# Mutating an antibody Fv against acylphosphatase

The target is acylphosphatase from Orbaceae: MPTIQHSNTHSCIVMHIVGRVQGVGFRFFTYQKAKSLNLSGYVKNLDNGDVEIVACGKINQVEALIEWIKQGGPASANITHYSVKQIQLHEHYTSFNVKY

The starting Fv, with heavy (HC) and light (LC) chains each numbered sequentially: VH: QVQLVQSGAEVKKPGASVKVSCKASGYTLTFQGISWVRQAPGQGIEWMGWILIYSGDTNYAQKVQGRVTMTTDRSTSTAYMDLRSLRSDDTAVYYCARGGFWYSVTRGTTVDMDVWGQGTTVTVSS VL: DVVMTQSPLSLPVTLGQPASISCRSSQSLLNIYGNYDLNWFQQRPGQSPRRLIYKASNRDSGVPDRFSGSGSGTDFTLKISRVEAEDVGFYYCMQNLFEPLTFGGGTKVEIK

Predicted structure:
């Protein structure tokens, strides 16, 4: 029952990020931001040029990540679309990683 | 399972206000949009607006702009829709619906409506 | 505003037979992900709406497989392969690509 542990006090989201977001250091800066917010999950490049972020943590820390994306994310990126969906995960992330 | 539970039926006179509540039960959902729609007797569904729970950002349909205020109470996972200056043609069943959201620089913000409340009947009569 | 036009307005059907509902949008509903932001809702008598289909063709969780959605661009269809008594009610399409969100006028499905 690995997903129950963090669903009662923490939230998980998936974000889908669109724009000039690959090849601009996006995953590195997202990793740094997520670590500074004590979030777990991952950031990953998608085959279509987009970026996926899964972030889990305390509600206010997840909010700070969304706000960071809303304000443009990394200065080197140009975000034209983003989506937010609250999710329940079957497994626990203990850290935040760059996925390849 | 997530449920959206709405406040009870209301009977109002023209010129009054109504405030309908929509509470998520089961567990707290902060990262959702809440849409409000209404359905007049024998009519289709009319979208009234949405609010993003975590930020309080809103967008209202033109027809109700100026008469509606949507708010949230994040501590109770409750959304509210306050409709003022009621008229008889505001008589309807009012629904809330939740879902994920997305933003586009060219099209603005939109939301899904995957889970609906049970509805709140508002009757406006003299 | 994107206008959503449903047809027919009333659809009497015989139990066990197929039913088909059309929805046409005034603009293409193609999103940036290559999907169509077209949704179908069912409203049984006396009940709130329930989402059946999202992204034009994806069945929501718990929706029977006799319901299917199809279409592209501006033309979309909801099909019920074998109508059951519980399928009586109103059906609405809705687009959520553009602000404001807009619904079709609805189609009443009833047993004749």
């Amino acid at each position: 029952m690995p997903t129950i542990q963090h669903s009662n006090t923490h939230s998980c989201i998936v974000m889908h990020i669109v724009g000039r977001v690959q090849g601009v250091g996006f995953r590195f800066f997202t990793y740094q931001k997520a670590k500074s917010l004590n979030l777990s999950g991952y950031v990953k490049n998608l085959d279509n040029g987009d970026v996926e972020i899964v972030a889990c943590g305390k509600i206010n820390q997840v909010e700070a990540l969304i706000e960071w994306i809303k304000q443009g994310g990394p200065a080197s990126a140009n975000i034209t679309h983003y989506s937010v969906k609250q999710i329940q995960l079957h497994e626990h992330y203990t850290s935040f990683n760059v996925k390849y | 399972q997530v449920q959206l539970v709405q406040s009870g039926a209301e009977v109002k006179k023209p010129g009054a206000s109504v405030k309908v509540s929509c509470k998520a039960s089961g567990y707290t959902l902060t990262f959702q949009g809440i849409s409000w729609v209404r359905q007049a007797p024998g009519q289709g569904i009319e979208w009234m607006g949405w609010i993003l729970i975590y930020s309080g950002d809103t967008n209202y349909a033109q027809k109700v702009q100026g008469r509606v205020t949507m708010t949230t109470d994040r501590s109770t996972s409750t959304a509210y829709m306050d409709l003022r200056s009621l008229r008889s043609d505001d008589t309807a069943v009012y629904y809330c619906a939740r879902g994920g959201f997305w933003y586009s620089v060219t099209r603005g913000t939109t939301v899904d409506m995957d889970v609906w409340g049970q509805g709140t009947t508002v009757t406006v009569s003299s | 505003d994107v206008v959503m036009t449903q047809s027919p307005l009333s659809l009497p059907v015989t139990l066990g037979q197929p039913a088909s509902i059309s929805c046409r949008s005034s603009q293409s509903l193609l999103n940036i992900y290559g999907n169509y932001d077209l949704n179908w809702f069912q409203q049984r008598p006396g009940q709130s709406p329930r989402r059946l289909i999202y992204k034009a063709s994806n069945r929501d969780s718990g929706v029977p497989d006799r319901f299917s959605g199809s279409g592209s661009g501006t033309d979309f269809t909801l099909k019920i392969s074998r109508v059951e008594a519980e399928d009586v009610g109103f059906y609405y399409c809705m687009q959520n690509l553009f602000e404001p969100l807009t619904f079709g006028g609805g189609t009443k499905v009833e047993i004749k």

All structures and effects described here come from prediction, and no binding has been measured.

## Trial 1

Is predicted binding lower or higher after HC Tyr54Asn/Tyr103His? HC Tyr54 rests against target Glu63 and Ile66, while HC Tyr103 contacts target Tyr82 and pairs with its backbone.

Result: Lower, so the starting design stays. HC His103 keeps both interactions, but HC Asn54 no longer reaches Ile66. Losing that hydrophobic contact may contribute.

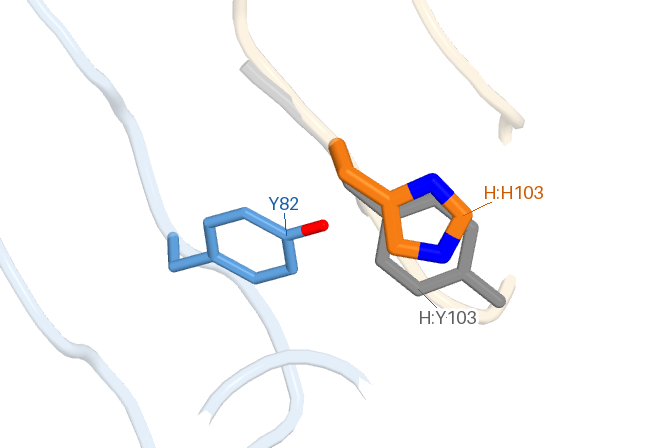
HC Tyr103His beside target Tyr82, with the old side chain gray, the new one orange and the target blue. Dashes in these pictures mark polar contacts in a single prediction; some don't hold up in repeat predictions, and the text doesn't count them.

## Trial 2

Does HC Phe101Asn/Met113Ser retain less predicted affinity than the best design so far? HC Phe101 lies against target Val84, their backbones hydrogen-bonded. HC Met113 has no lasting contact.

Result: Yes, far less, and no reliable binding arrangement emerges. Removing the ring beside Val84 is a plausible cause, though the second mutation could matter too.

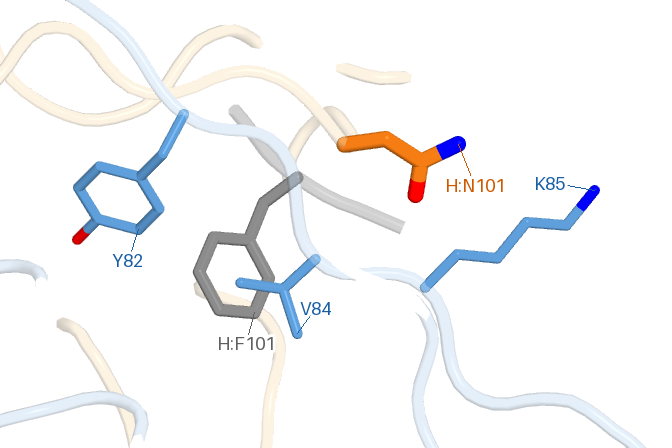
HC Phe101Asn with target Tyr82, Val84 and Lys85.

## Trial 3

What does HC Ser104Asp/Arg107Ala do to predicted affinity? HC Ser104 grazes target Thr80 and His81, and HC Arg107 stays off the target.

Result: It lowers it. The contacts are essentially unchanged and do not explain the drop.

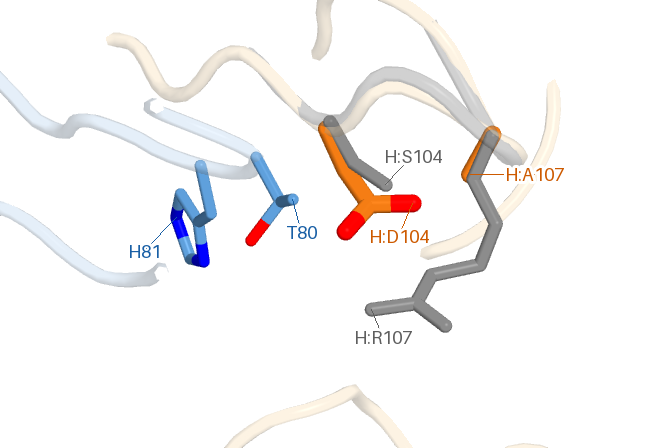
HC Ser104Asp/Arg107Ala near target Thr80 and His81.

## Trial 4

Is HC Tyr54Leu/Phe101Asn a stronger predicted binder than the best design so far? The original rings meet target Glu63 and Ile66, and target Val84, respectively.

Result: No, much weaker, with no dependable placement. HC Phe101Asn is shared with trial 2, which makes it the likelier cause.

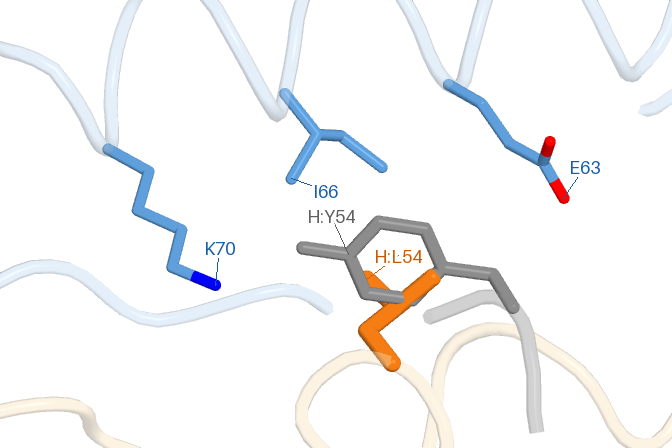
HC Tyr54Leu with target Glu63, Ile66 and Lys70.

## Trial 5

Is predicted binding lower or higher after HC Leu29Phe with LC Ile32Lys? These residues only brush target Gln86 and His81, respectively.

Result: Lower. LC Lys32 reaches target Val18, and HC Thr28 gains contacts with target Ser11 and Ile59. However, HC Phe29 has no stable contact and HC Phe31 loses its backbone hydrogen bond to Gln86, suggesting a shifted CDR-H1 loop.

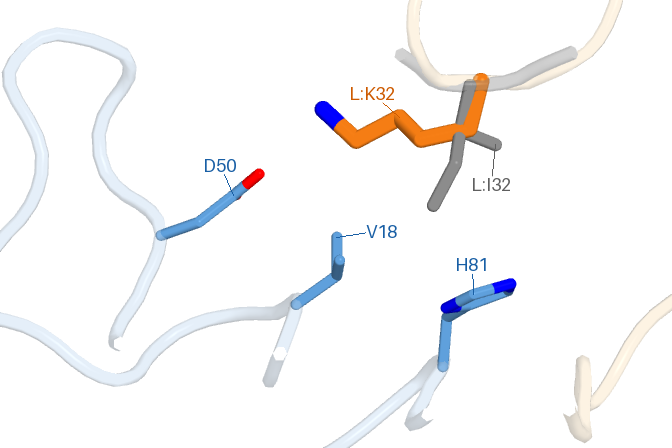
LC Ile32Lys with target Val18, Asp50 and His81.

## Trial 6

Does HC Phe101Glu/Thr109Lys retain less predicted affinity? HC Phe101 covers target Val84, whereas HC Thr109 has no regular partner.

Result: Yes, much less, and the binder's position becomes uncertain. A charged carboxylate probably suits the nonpolar valine poorly.

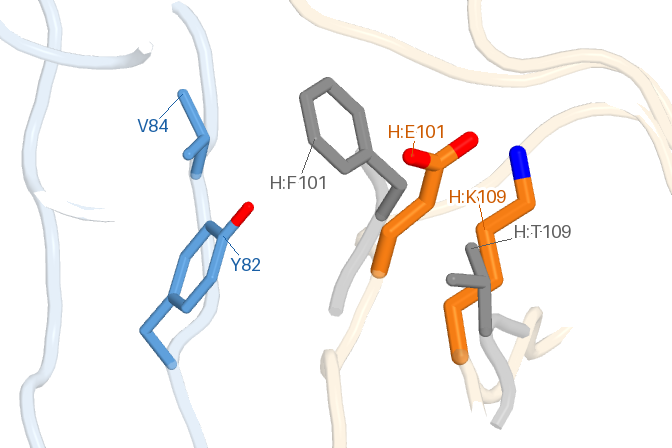
HC Phe101Glu/Thr109Lys with target Tyr82 and Val84.

## Trial 7

What does HC Thr30Ile/Tyr103Ile do to predicted affinity? Both residues make backbone hydrogen bonds, to target Gln86 and Tyr82 respectively, and the tyrosine also leans on Tyr82.

Result: It leaves it about unchanged, and the starting design stays. These interactions survive, and HC Ile30 adds contact with target Ile59. Backbone bonding may explain why both positions accept another side chain.

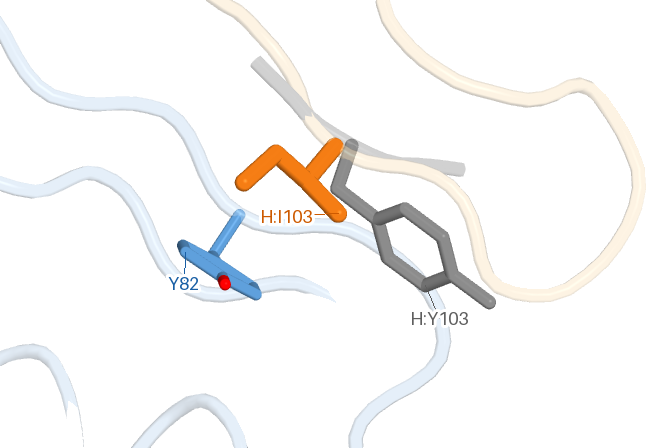
HC Tyr103Ile beside target Tyr82.

## Trial 8

Is HC Phe101Gln with LC Asn96Asp a stronger predicted binder? HC Phe101 sits on target Val84, and LC Asn96 makes no consistent contact.

Result: No, far weaker, with no convincing complex. Again, a polar residue seems a poor substitute for the ring.

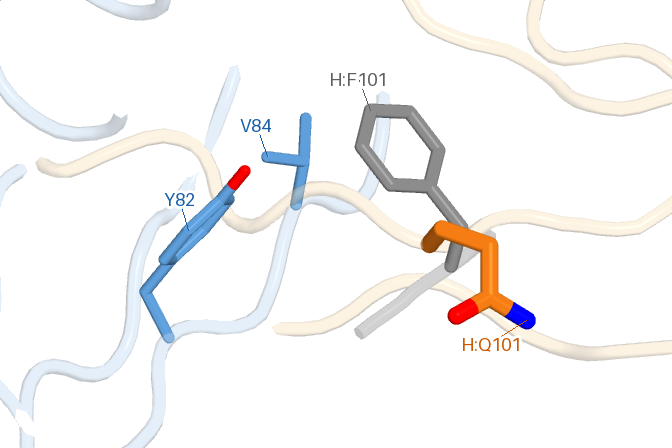
HC Phe101Gln overlaid on the earlier design's pose, with target Tyr82 and Val84.

## Trial 9

Is predicted binding lower or higher after HC Val105Tyr/Arg107Tyr? HC Val105 touches target Thr80 and pairs with its backbone, while HC Arg107 is unengaged.

Result: Lower. HC Tyr105 keeps both interactions and HC Tyr107 adds none, so the contacts offer no explanation.

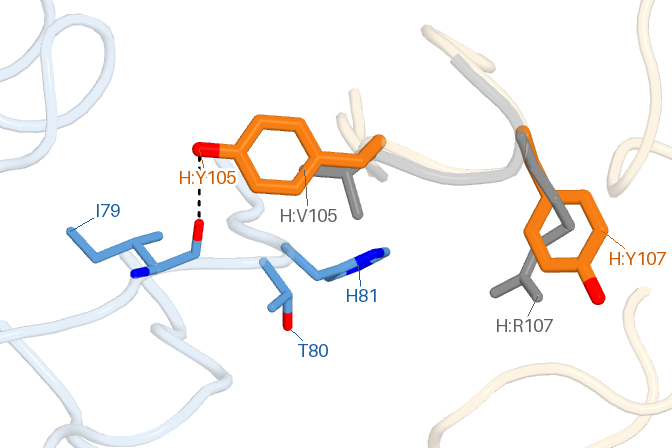
HC Val105Tyr/Arg107Tyr near target Ile79, Thr80 and His81.

## Trial 10

Does HC Gln32Ser/Thr109Tyr retain less predicted affinity? HC Gln32 lies against target Gln86, and HC Thr109 has no partner.

Result: No, it holds more and becomes the best design so far. HC Ser32 only skims Gln86, while HC Tyr109 just reaches target Lys70 and Tyr82. The tyrosine may extend the interface, but either mutation could be responsible.

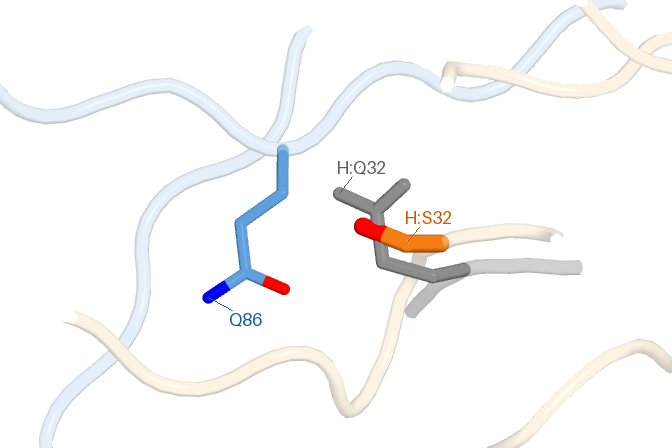
HC Gln32Ser beside target Gln86.

## Trial 11

What does HC Gly33Ala/Gly100Asp do to predicted affinity? HC Gly33 has no lasting contact, and HC Gly100 grazes target Val84 and Lys85.

Result: It raises it greatly, and both mutations are carried forward. HC Asp100 lies against Lys85 and forms a salt bridge with it. HC Tyr54 also gains a hydrogen bond to target Glu67, and HC Asp57 a salt bridge to target Lys70. Charge pairing probably helps, although HC Ala33, still off the target, might stiffen its loop.

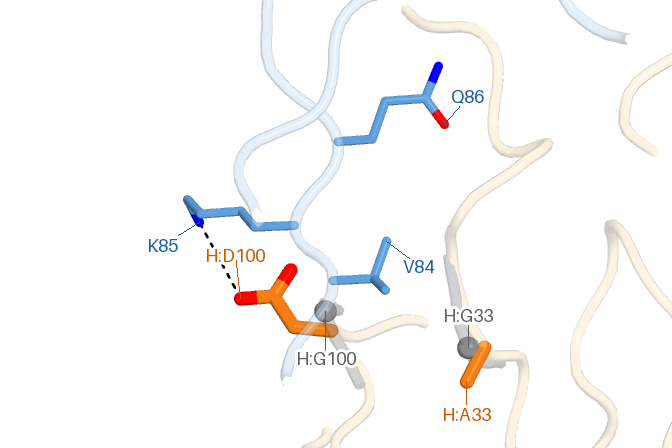
HC Gly33Ala/Gly100Asp with target Val84, Lys85 and Gln86.

## Trial 12

Is HC Tyr103Asp/Val105Ile a stronger predicted binder than the best design so far? The original residues contact target Tyr82 and Thr80, respectively, and pair with their backbones.

Result: No, much weaker. HC Asp103 stays bonded to Tyr82 and adds target His81, but HC Ile105 loses Thr80. Placing a charge against the strand may loosen this end of the pairing.

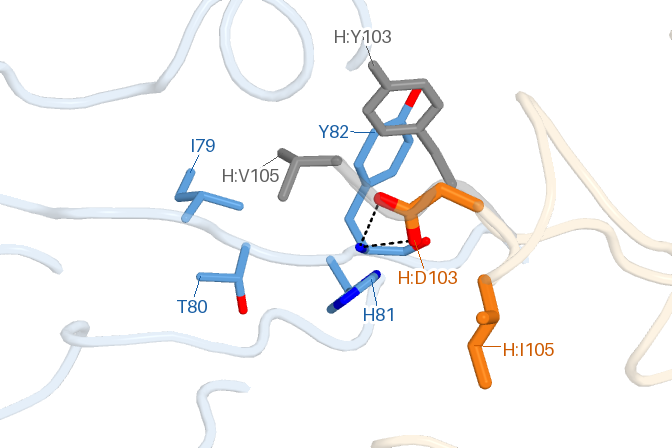
HC Tyr103Asp/Val105Ile along target Ile79, Thr80, His81 and Tyr82.

## Trial 13

Is predicted binding lower or higher after HC Arg107Tyr with LC Tyr33Pro? HC Arg107 is off the target, while LC Tyr33 rests on target Val18.

Result: Higher, making this the best design so far. Neither new residue holds a target contact, and HC Tyr109 loses a hydrogen bond to target Lys70, so contacts do not explain the gain. HC Arg107Tyr also appears in the weaker trial 9 variant, so context may matter.

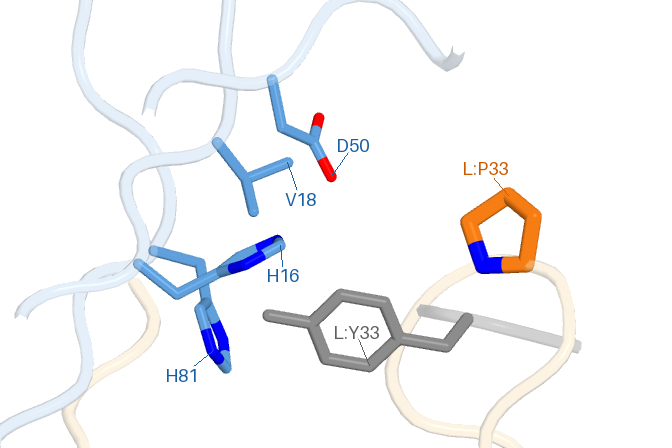
LC Tyr33Pro with target His16, Val18, Asp50 and His81.

## Trial 14

Does HC Phe31Lys/Ser104Ile retain less predicted affinity? HC Phe31 nestles among target Ser11, Ile13, Ile59, Val62, Glu63, Ile66 and Gln86, with a backbone hydrogen bond to the last. HC Ser104 brushes target Thr80 and His81.

Result: Yes, far less, and no reliable arrangement remains. The likely cause is a charged lysine in a largely hydrophobic pocket between helix and strand.

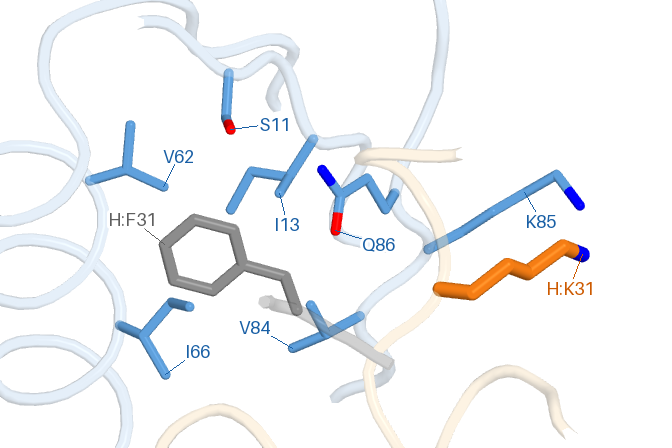
HC Phe31Lys overlaid on the earlier design's pose, with target Ile13, Val62, Ile66 and Gln86.

## Trial 15

What does HC Phe101Trp/Val105Asn do to predicted affinity? These residues contact target Val84 and Thr80, respectively, and pair with their backbones.

Result: It leaves it about the same, and the pair is not kept. Those interactions persist, and HC Trp101 also reaches target Tyr82. Another aromatic ring apparently serves here.

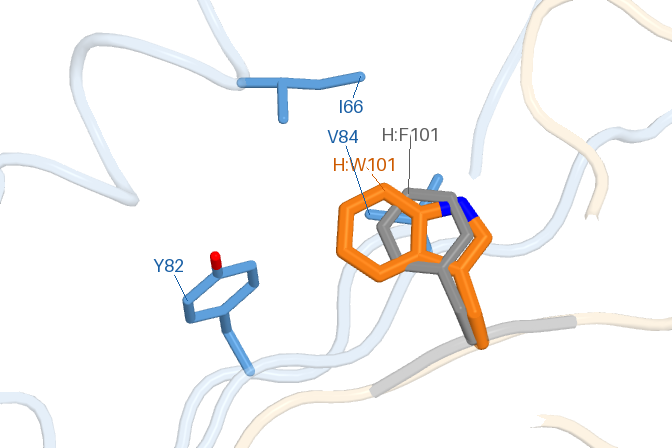
HC Phe101Trp with target Ile66, Tyr82 and Val84.

## Trial 16

Is HC Asp100Ala/Phe101Asn a stronger predicted binder? HC Asp100 forms the salt bridge to target Lys85, and HC Phe101 covers target Val84.

Result: No, far weaker. HC Ala100 still touches Lys85 but cannot pair with its charge, and HC Asn101 keeps only the backbone bond to Val84. Both losses probably count, despite a new salt bridge from HC Asp114 to Lys85.

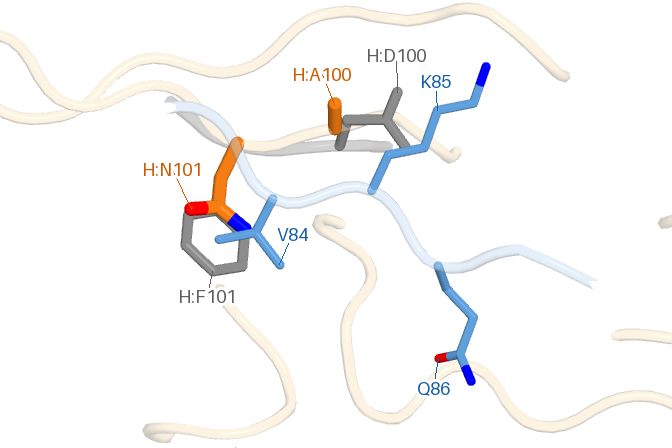
HC Asp100Ala/Phe101Asn with target Val84, Lys85 and Gln86.

## What the target favors

The best design overall comes from trial 13 and is predicted to bind far better than the start. It carries HC Gln32Ser/Gly33Ala/Gly100Asp/Arg107Tyr/Thr109Tyr and LC Tyr33Pro.

Its sequence: VH: QVQLVQSGAEVKKPGASVKVSCKASGYTLTFSAISWVRQAPGQGIEWMGWILIYSGDTNYAQKVQGRVTMTTDRSTSTAYMDLRSLRSDDTAVYYCARGDFWYSVTYGYTVDMDVWGQGTTVTVSS VL: DVVMTQSPLSLPVTLGQPASISCRSSQSLLNIPGNYDLNWFQQRPGQSPRRLIYKASNRDSGVPDRFSGSGSGTDFTLKISRVEAEDVGFYYCMQNLFEPLTFGGGTKVEIK

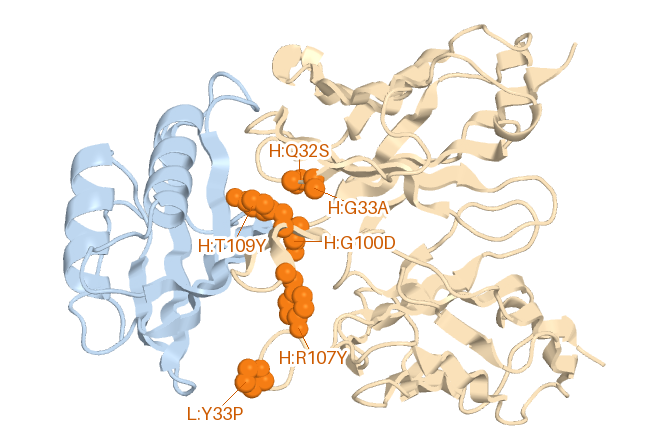
The final complex, with the target pale blue, the binder pale orange and mutated side chains as orange spheres.

Since mutations come in pairs, their individual roles remain inferences. The predictions favor two aromatic anchors: phenylalanine at HC 31, in the pocket lined by target Ile13, Ile59, Val62 and Ile66, and phenylalanine or tryptophan at HC 101, over target Val84. They also favor aspartate at HC 100 facing target Lys85, and tyrosine at HC 54 against the helix.

CDR-H3 should keep its backbone pairing with target Thr80, Tyr82 and Val84. Along it, HC 103 accepts tyrosine or isoleucine, and HC 105 valine or asparagine. The predictions argue against polar or charged replacements for either anchor and, more tentatively, against aspartate at HC 103 or 104.